# An antibody Fv against Pantoea Cas2

The surface this antibody covered on the CRISPR-associated endonuclease Cas2 from Pantoea centred on a helix rich in charged side chains. It extended to part of another helix, a short stretch of strand with the loop that follows it, and the N-terminus.

Target sequence: MALYFVSYDLVKNKDYSKIIDELKRLGARRMLESYWCLTRPTSGESKNLRDHFKQFIDNDDRLVVSEVTDWAGFNMMDNPNNL

Starting Fv: VH: DVQLQESGPSLVKPSQTLSLTCSVTGDSDIDAARSWIRKFPGNRLEYMGYVYSDGSTHYNPSLKSRISITRDTSKNQYYLDLNSVTTEDTATYYCANYALDYWGQGTLVTVSA VL: DIVLTQSPATLSVTPGNSVSLSCRASQSVGFDLHWYQQKSHESPRLLIKAAYLLESGIPSRFSGSGSGTDFTLSINSVETEDFGMYFCQQLVNLRATFGGGTKLEIK

Predicted complex (target, then binder):
């Protein structure tokens, strides 16, 4: 299993509901308000995940997908161990 | 738990509009997108479409000329209108979350003269 | 649209034995493949999301595998409550389709 973090920053329209619905549909967990985690069986999926989630935000919005090998959190809403 | 419940007529005449309501209760996210699915005789499932909290929709192209999905977020309800029905629209209609993790119990709608 | 083909159409099994159900997509869906169970007179129930993620509350005897075009739902040691219909579903390009289903019945 490979771990991915997804972060977004919505610029014009602050309605996050579309990307949130999609992250939930695919089994992601919400670590911070705009910072989510999910797993895939394969490494190297960051570009595919970015291209997928980009469909749920506006062209002016920001999106980063990272493949993660080490993490540490404090007071998170949820964490990668629950995946 | 979130609960979804379909309501509406069980019998509709050909050429009329089929209108259904989904009422959502429990600890559901009121901003979640909502879906309609139907199951034909013979166990074939068809995804009909969904509506986001902002009212924007996505429809199955085979239904796009006849379907309308709307919602009233203040009542936590959403609606299906299917125009110009035929006997081929006879099915069990389900409402569900966008993620299809929670489904209503389904309502059988028969289209018959 | 992406066609999902499930096989076999019907699978007869004695409780305690293991089975595998197949779903094949007409084009790649990556990991966007989900499995549902529907028993008689019940609504569909989500079992597996994203090909391999077991939904909360679903017994660990259920598992999913595959990517791209070929997917498998496995039930290890089938129990009597497992009999019913099984459907796969995808939502690539915002257009959901379901497979035709596999009926799991007692042998």
């Amino acid at each position: 299993m490979a771990l991915y973090f997804v972060s977004y920053d919505l610029v014009k329209n602050k309605d996050y509901s579309k990307i949130i619905d999609e992250l939930k549909r695919l089994g992601a967990r919400r670590m911070l308000e705009s910072y989510w985690c999910l797993t895939r069986p394969t490494s190297g999926e960051s570009k595919n995940l970015r291209d997928h989630f980009k469909q749920f935000i506006d062209n002016d919005d920001r999106l980063v997908v990272s493949e993660v090998t080490d993490w540490a959190g404090f007071n998170m809403m949820d964490n990668p161990n629950n995946l | 738990d979130v609960q979804l419940q379909e309501s509406g007529p069980s019998l509709v005449k050909p050429s009329q509009t089929l209108s259904l309501t989904c009422s959502v209760t429990g600890d559901s996210d009121i901003d979640a997108a909502r879906s309609w699915i139907r199951k034909f005789p013979g166990n074939r499932l068809e995804y009909m479409g969904y509506v986001y909290s902002d009212g924007s929709t996505h429809y199955n192209p085979s239904l796009k000329s006849r379907i309308s999905i709307t919602r009233d977020t203040s009542k936590n309800q959403y609606y299906l209108d299917l125009n110009s029905v035929t006997t081929e629209d006879t099915a069990t209609y389900y409402c569900a979350n966008y993620a299809l993790d929670y489904w209503g119990q389904g309502t059988l709608v028969t289209v018959s003269a | 649209d992406i066609v999902l083909t499930q096989s076999p159409a019907t699978l007869s099994v004695t409780p305690g034995n293991s089975v595998s159900l197949s779903c094949r997509a007409s084009q790649s869906v990556g990991f966007d493949l989900h499995w549902y169970q529907q028993k008689s007179h019940e609504s569909p129930r989500l079992l597996i999301k994203a090909a391999y993620l077991l939904e909360s509350g679903i017994p660990s005897r259920f598992s999913g595998s595959g990517s791209g075009t070929d997917f498998t739902l496995s039930i290890n040691s089938v129990e009597t409550e497992d009999f019913g219909m099984y459907f796969c579903q995808q939502l690539v390009n915002l257009r959901a389709t379901f497979g035709g289903g596999t009926k799991l019945e007692i042998k």

None of these antibodies was made or assayed, so structures and binding outcomes alike are computed predictions. Antibody residues are marked HC (heavy chain) or LC (light chain), and unmarked residues belong to the target. Numbering is sequential along each chain and follows no antibody scheme.

## The light-chain patch around R40 and the heavy-chain edge

The first mutant combined LC F31Q and LC Y52E. Both original rings lay against R40 and P41, and the tyrosine also touched M1 and hydrogen-bonded to the backbone of T39 and R40. Under these substitutions, predicted binding was far worse than for the starting design. No reliable pose emerged. Trading aromatic surfaces for flexible polar groups probably undid the packing, although the two effects could not be separated.

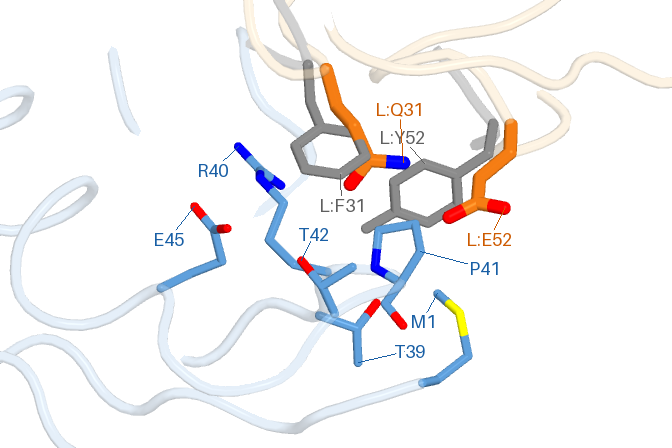
LC Y52E and LC F31Q overlaid on the earlier pose near M1, T39, R40 and P41, with old side chains gray, new ones orange and target residues blue. Here and below, any dashes link polar atoms that lie close in one sampled model; only those that persist from model to model count as bonds in the text.

HC D54S came with LC L53R. The aspartate had formed a salt bridge with K18 while sitting near the like-charged D15, and the leucine had grazed L26, G27 and T39. Modelled binding with this pair worsened. The serine hydrogen-bonded to D15, while the arginine made only glancing contacts. The salt bridge disappeared, as did hydrogen bonds from HC S56 to K18 and from LC Y52 to the target backbone, plausibly outweighing any relief from repulsion.

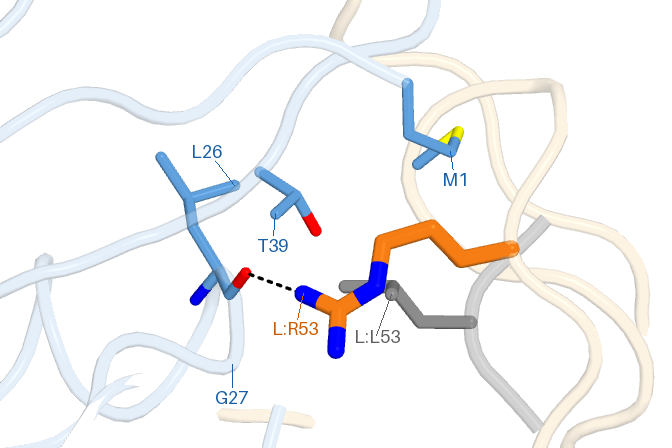
LC L53R beside M1, L26, G27 and T39.

## The helix from S17 to R25

HC A99R and LC L91G replaced residues that both rested against R25. Put simply, the pair was predicted to make the antibody stick far less tightly. The complex could not be modelled with confidence. An arginine beside R25 may have brought crowding and repulsion, and the glycine may have removed useful packing.

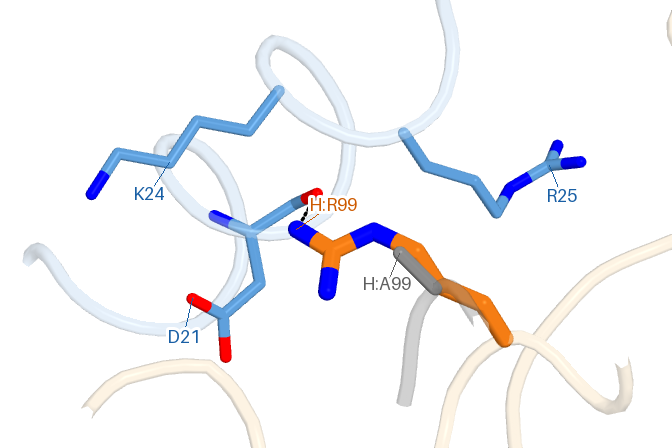
HC A99R with D21, K24 and R25.

HC Y52V, made alone, changed the CDR-H2 ring that lay against K18. Under this substitution, computed binding was far worse, and no dependable pose was found. A tyrosine can cover the long hydrocarbon stem of a lysine, which the short, branched valine probably could not reach.

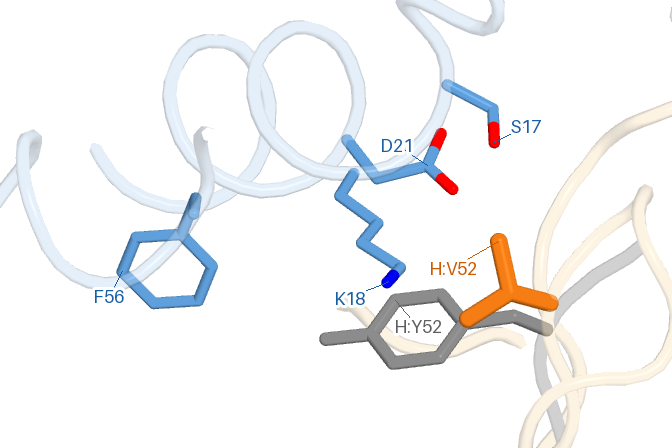
HC Y52V with S17, K18, D21 and F56.

The next mutant joined HC A32G to HC Y98M. The alanine had brushed D21, while the tyrosine had pressed against D21 and R25 and hydrogen-bonded to E22. Binding with these substitutions was predicted to worsen, leaving the starting design as the running best. The glycine gained a backbone hydrogen bond to D21, but the methionine kept only the R25 contact. Neighbours gained contacts with D21 and F56, yet the polar links to K18 were lost. Losing those and the E22 bond may explain the decline.

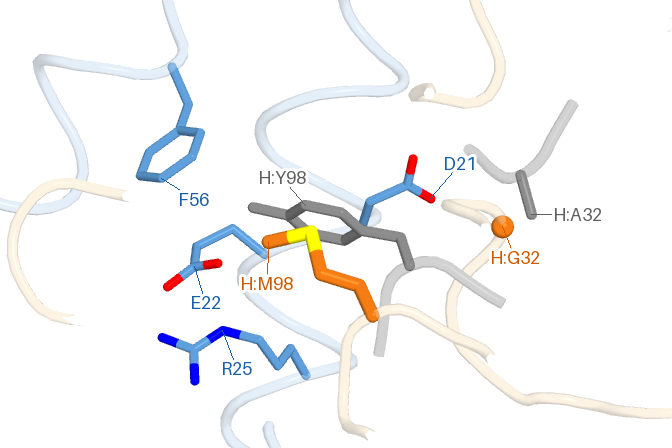
HC Y98M and HC A32G near D21, E22, R25 and F56.

## CDR-H3 and the light-chain rings

HC A99G was paired with LC Y52F. The alanine had leaned on R25, and the tyrosine had covered M1, R40 and P41 while bonding to the target backbone. In the prediction, this pair made the antibody stick more tightly, and it became the running best. The phenylalanine kept the packing without the hydrogen bonds, and the glycine hardly reached R25. The hydroxyl thus seemed dispensable, although the contacts did not explain the gain.

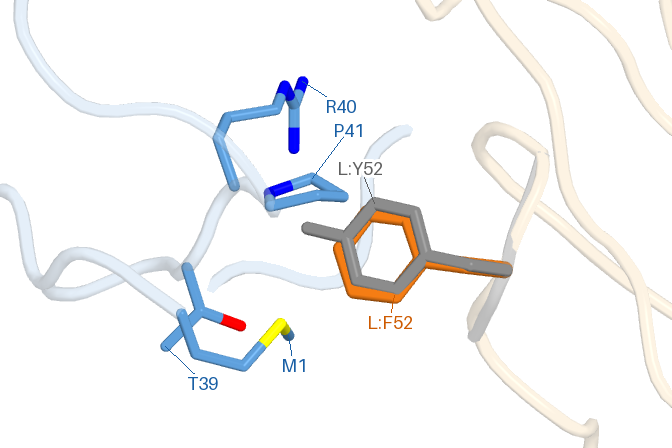
LC Y52F with M1, T39, R40 and P41.

LC F52L then replaced the ring lying over M1, R40 and P41. Under this substitution, predicted binding was far worse than for the running best. The leucine held on to P41 alone, and LC F31 lost its contact with R40. Hydrophobic character was apparently insufficient here without a broad, flat ring to span the patch.

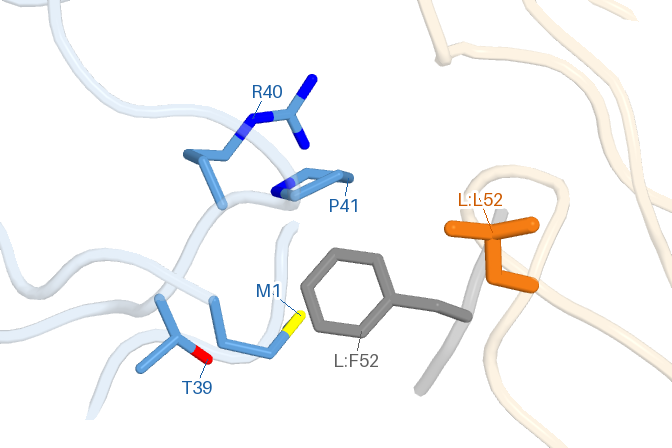
LC F52L with M1, T39, R40 and P41.

HC G99V added a branched side chain where glycine had only skimmed R25. Computed binding with the valine worsened, even though it packed against both K24 and R25. The added contact did not account for the result, but branching so near the backbone may have strained the short CDR-H3 loop.

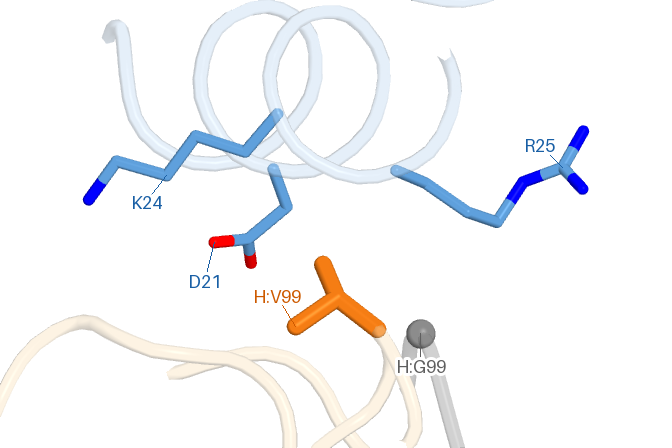
HC G99V beside D21, K24 and R25.

HC D31N accompanied HC Y98D. The original aspartate had lightly touched S17 and D21, and the tyrosine had engaged D21, E22 and R25. Put simply, this mutant was expected to stick far less tightly. It gave no trustworthy pose. Removing the ring and placing a negative charge near D21 and E22 was a likely cause, though the asparagine may have contributed.

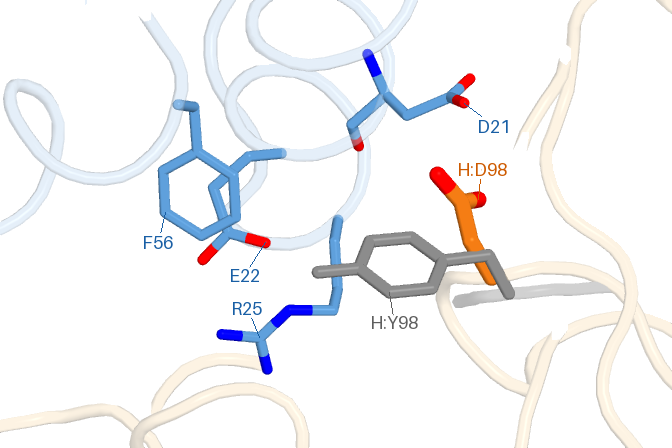
HC Y98D overlaid on the earlier pose, with D21, E22, R25 and F56.

HC G55D changed a residue with no consistent target contact, and HC G99A, made alongside it, restored alanine where glycine had grazed R25. Under the pair, modelled binding was essentially unaffected, and neither was kept. The alanine packed against R25 again, the aspartate made no lasting contact, and heavy-chain interactions with S17, D21 and K24 were rearranged or lost. This hinted that LC Y52F had supplied the earlier gain, though HC G55D clouded the comparison.

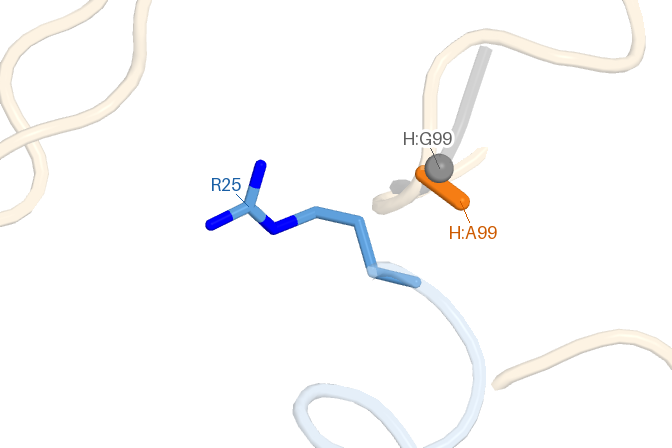
HC G99A beside R25.

LC F31L exchanged the CDR-L1 ring that sat against R40 and P41. Predicted binding with the leucine worsened. It touched the same residues, so any difference probably lay in the quality of packing, since an aromatic face can stack on proline or arginine in a way that leucine cannot.

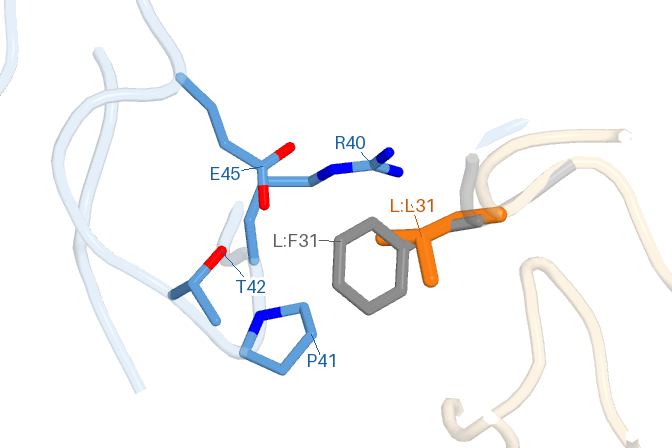
LC F31L with R40, P41, T42 and E45.

## CDR-L3 and the light chain at the end of the helix

LC A96G removed a methyl group from a CDR-L3 position that had no stable contact with the target. This substitution was predicted to make the antibody stick more tightly, and it joined HC A99G and LC Y52F in the running best. The glycine made no stable contact either, so the benefit was presumably indirect, perhaps through loop shape or the fit between the chains.

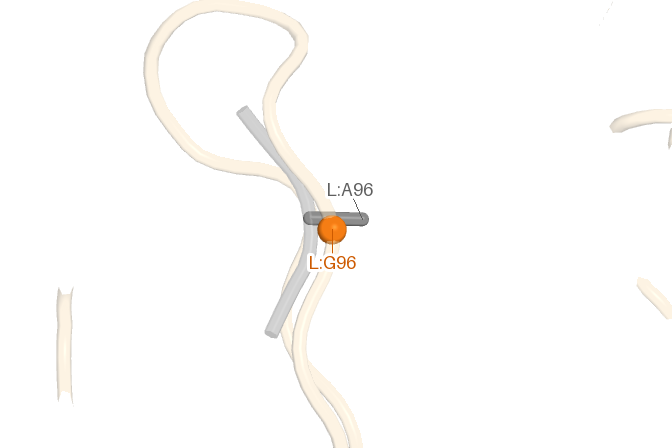
LC A96G, with no target residue near enough to be drawn.

LC K49V altered a framework lysine that had hydrogen-bonded to the K24 backbone in the starting design but now only brushed K24 through G27. Under this substitution, computed binding was far worse. The valine settled against L26, and the like-charge approaches of HC D29 to D21 and LC D32 to E22 disappeared. Those changes did not explain the loss, but the lysine's reach or charge may have helped position the antibody.

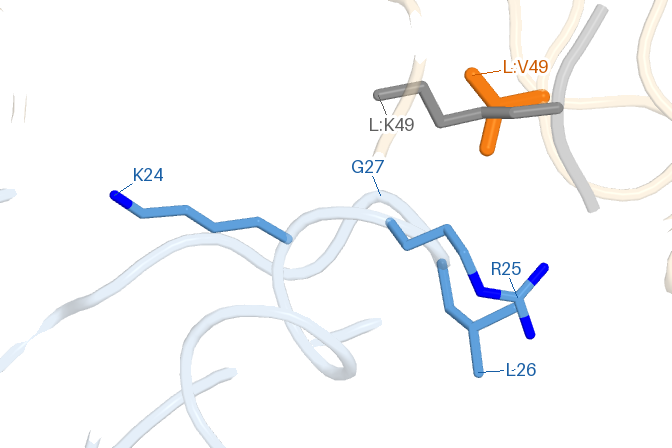
LC K49V with K24, R25, L26 and G27.

LC A50M enlarged the adjacent residue, which had been in faint contact with L26 and R40. Modelled binding with the methionine worsened greatly. It packed against L26, while HC D29 no longer sat close to D21. The extra bulk may have wedged the surfaces out of their preferred fit.

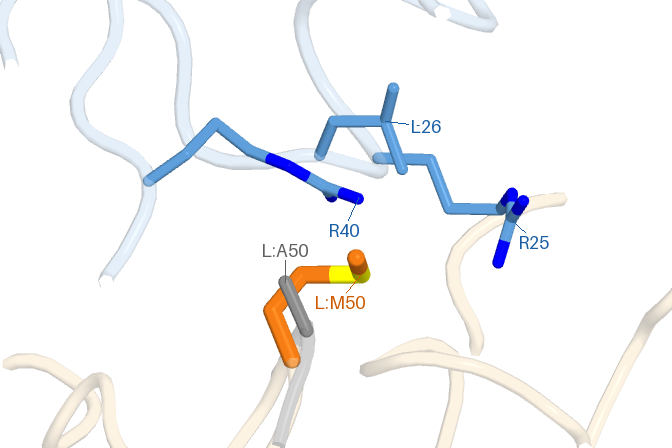
LC A50M near R25, L26 and R40.

## Around R25, E22 and K18

LC L91Q put a polar amide where leucine had rested against R25. Put simply, it made the antibody stick more tightly in the prediction, and it was carried into the running best. The glutamine still packed against R25, and LC K49 regained its hydrogen bond to the K24 backbone. An amide probably suited these charged surroundings better, although it showed no hydrogen bond of its own to the target.

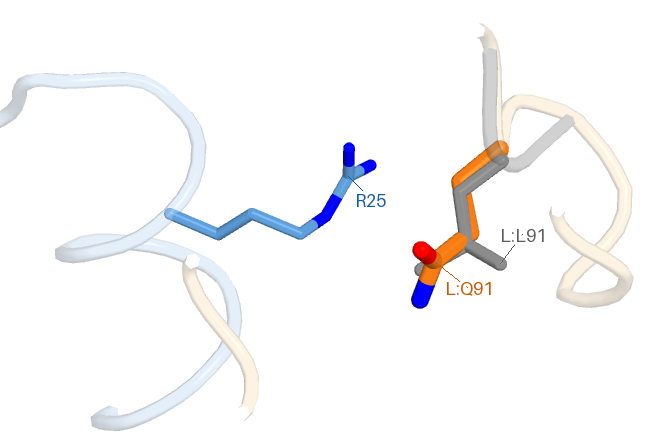
LC L91Q beside R25.

HC D54N was combined with HC Y98S. The aspartate had paired with K18 close to D15, and the tyrosine had spanned D21, E22 and R25. Under these substitutions, predicted binding was far worse. The asparagine lay against D15 without a salt bridge, and the serine only hydrogen-bonded to D21. HC S56 and LC K49 also lost their bonds to the target. Every mutant lacking HC Y98 fared poorly, suggesting that the ring mattered, but each carried another substitution.

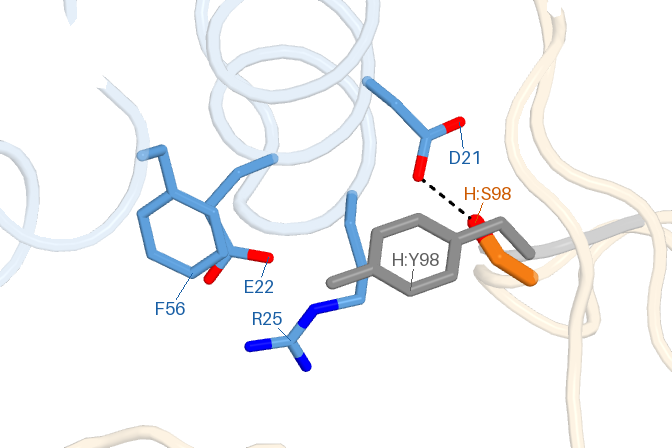
HC Y98S with D21, E22, R25 and F56.

## The whole interface

The best design overall carried HC A99G, LC Y52F, LC L91Q and LC A96G. Its interface was modelled with confidence, and its predicted binding was far better than that of the starting Fv.

Final Fv: VH: DVQLQESGPSLVKPSQTLSLTCSVTGDSDIDAARSWIRKFPGNRLEYMGYVYSDGSTHYNPSLKSRISITRDTSKNQYYLDLNSVTTEDTATYYCANYGLDYWGQGTLVTVSA VL: DIVLTQSPATLSVTPGNSVSLSCRASQSVGFDLHWYQQKSHESPRLLIKAAFLLESGIPSRFSGSGSGTDFTLSINSVETEDFGMYFCQQQVNLRGTFGGGTKLEIK

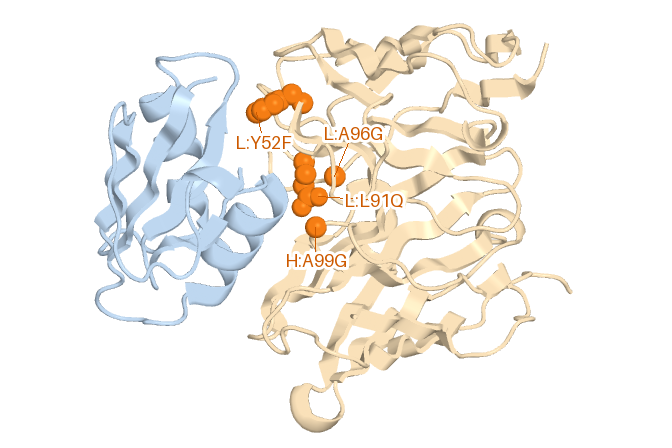
The final complex, with the target pale blue, the antibody pale orange and side chains that differ from the start as orange spheres.

The predictions favored aromatic rings at LC 31 and LC 52 over R40 and P41, where phenylalanine served and leucine fell short, and tyrosine at HC 52 against K18. Less directly, through paired substitutions, they supported keeping HC Y98 across D21, E22 and R25, and HC D54 opposite K18.

Around R25, they preferred glutamine to leucine at LC 91, alongside the salt bridge from LC D32 and the hydrogen bond from LC H34, neither of which was varied. They also favored lysine at LC 49 and small residues elsewhere: glycine or alanine at HC 99, alanine at LC 50 and glycine at LC 96. On this evidence, the changes to avoid were replacing interface rings with aliphatic or small polar side chains, shortening LC K49 to valine, and adding bulk at HC 99 or LC 50.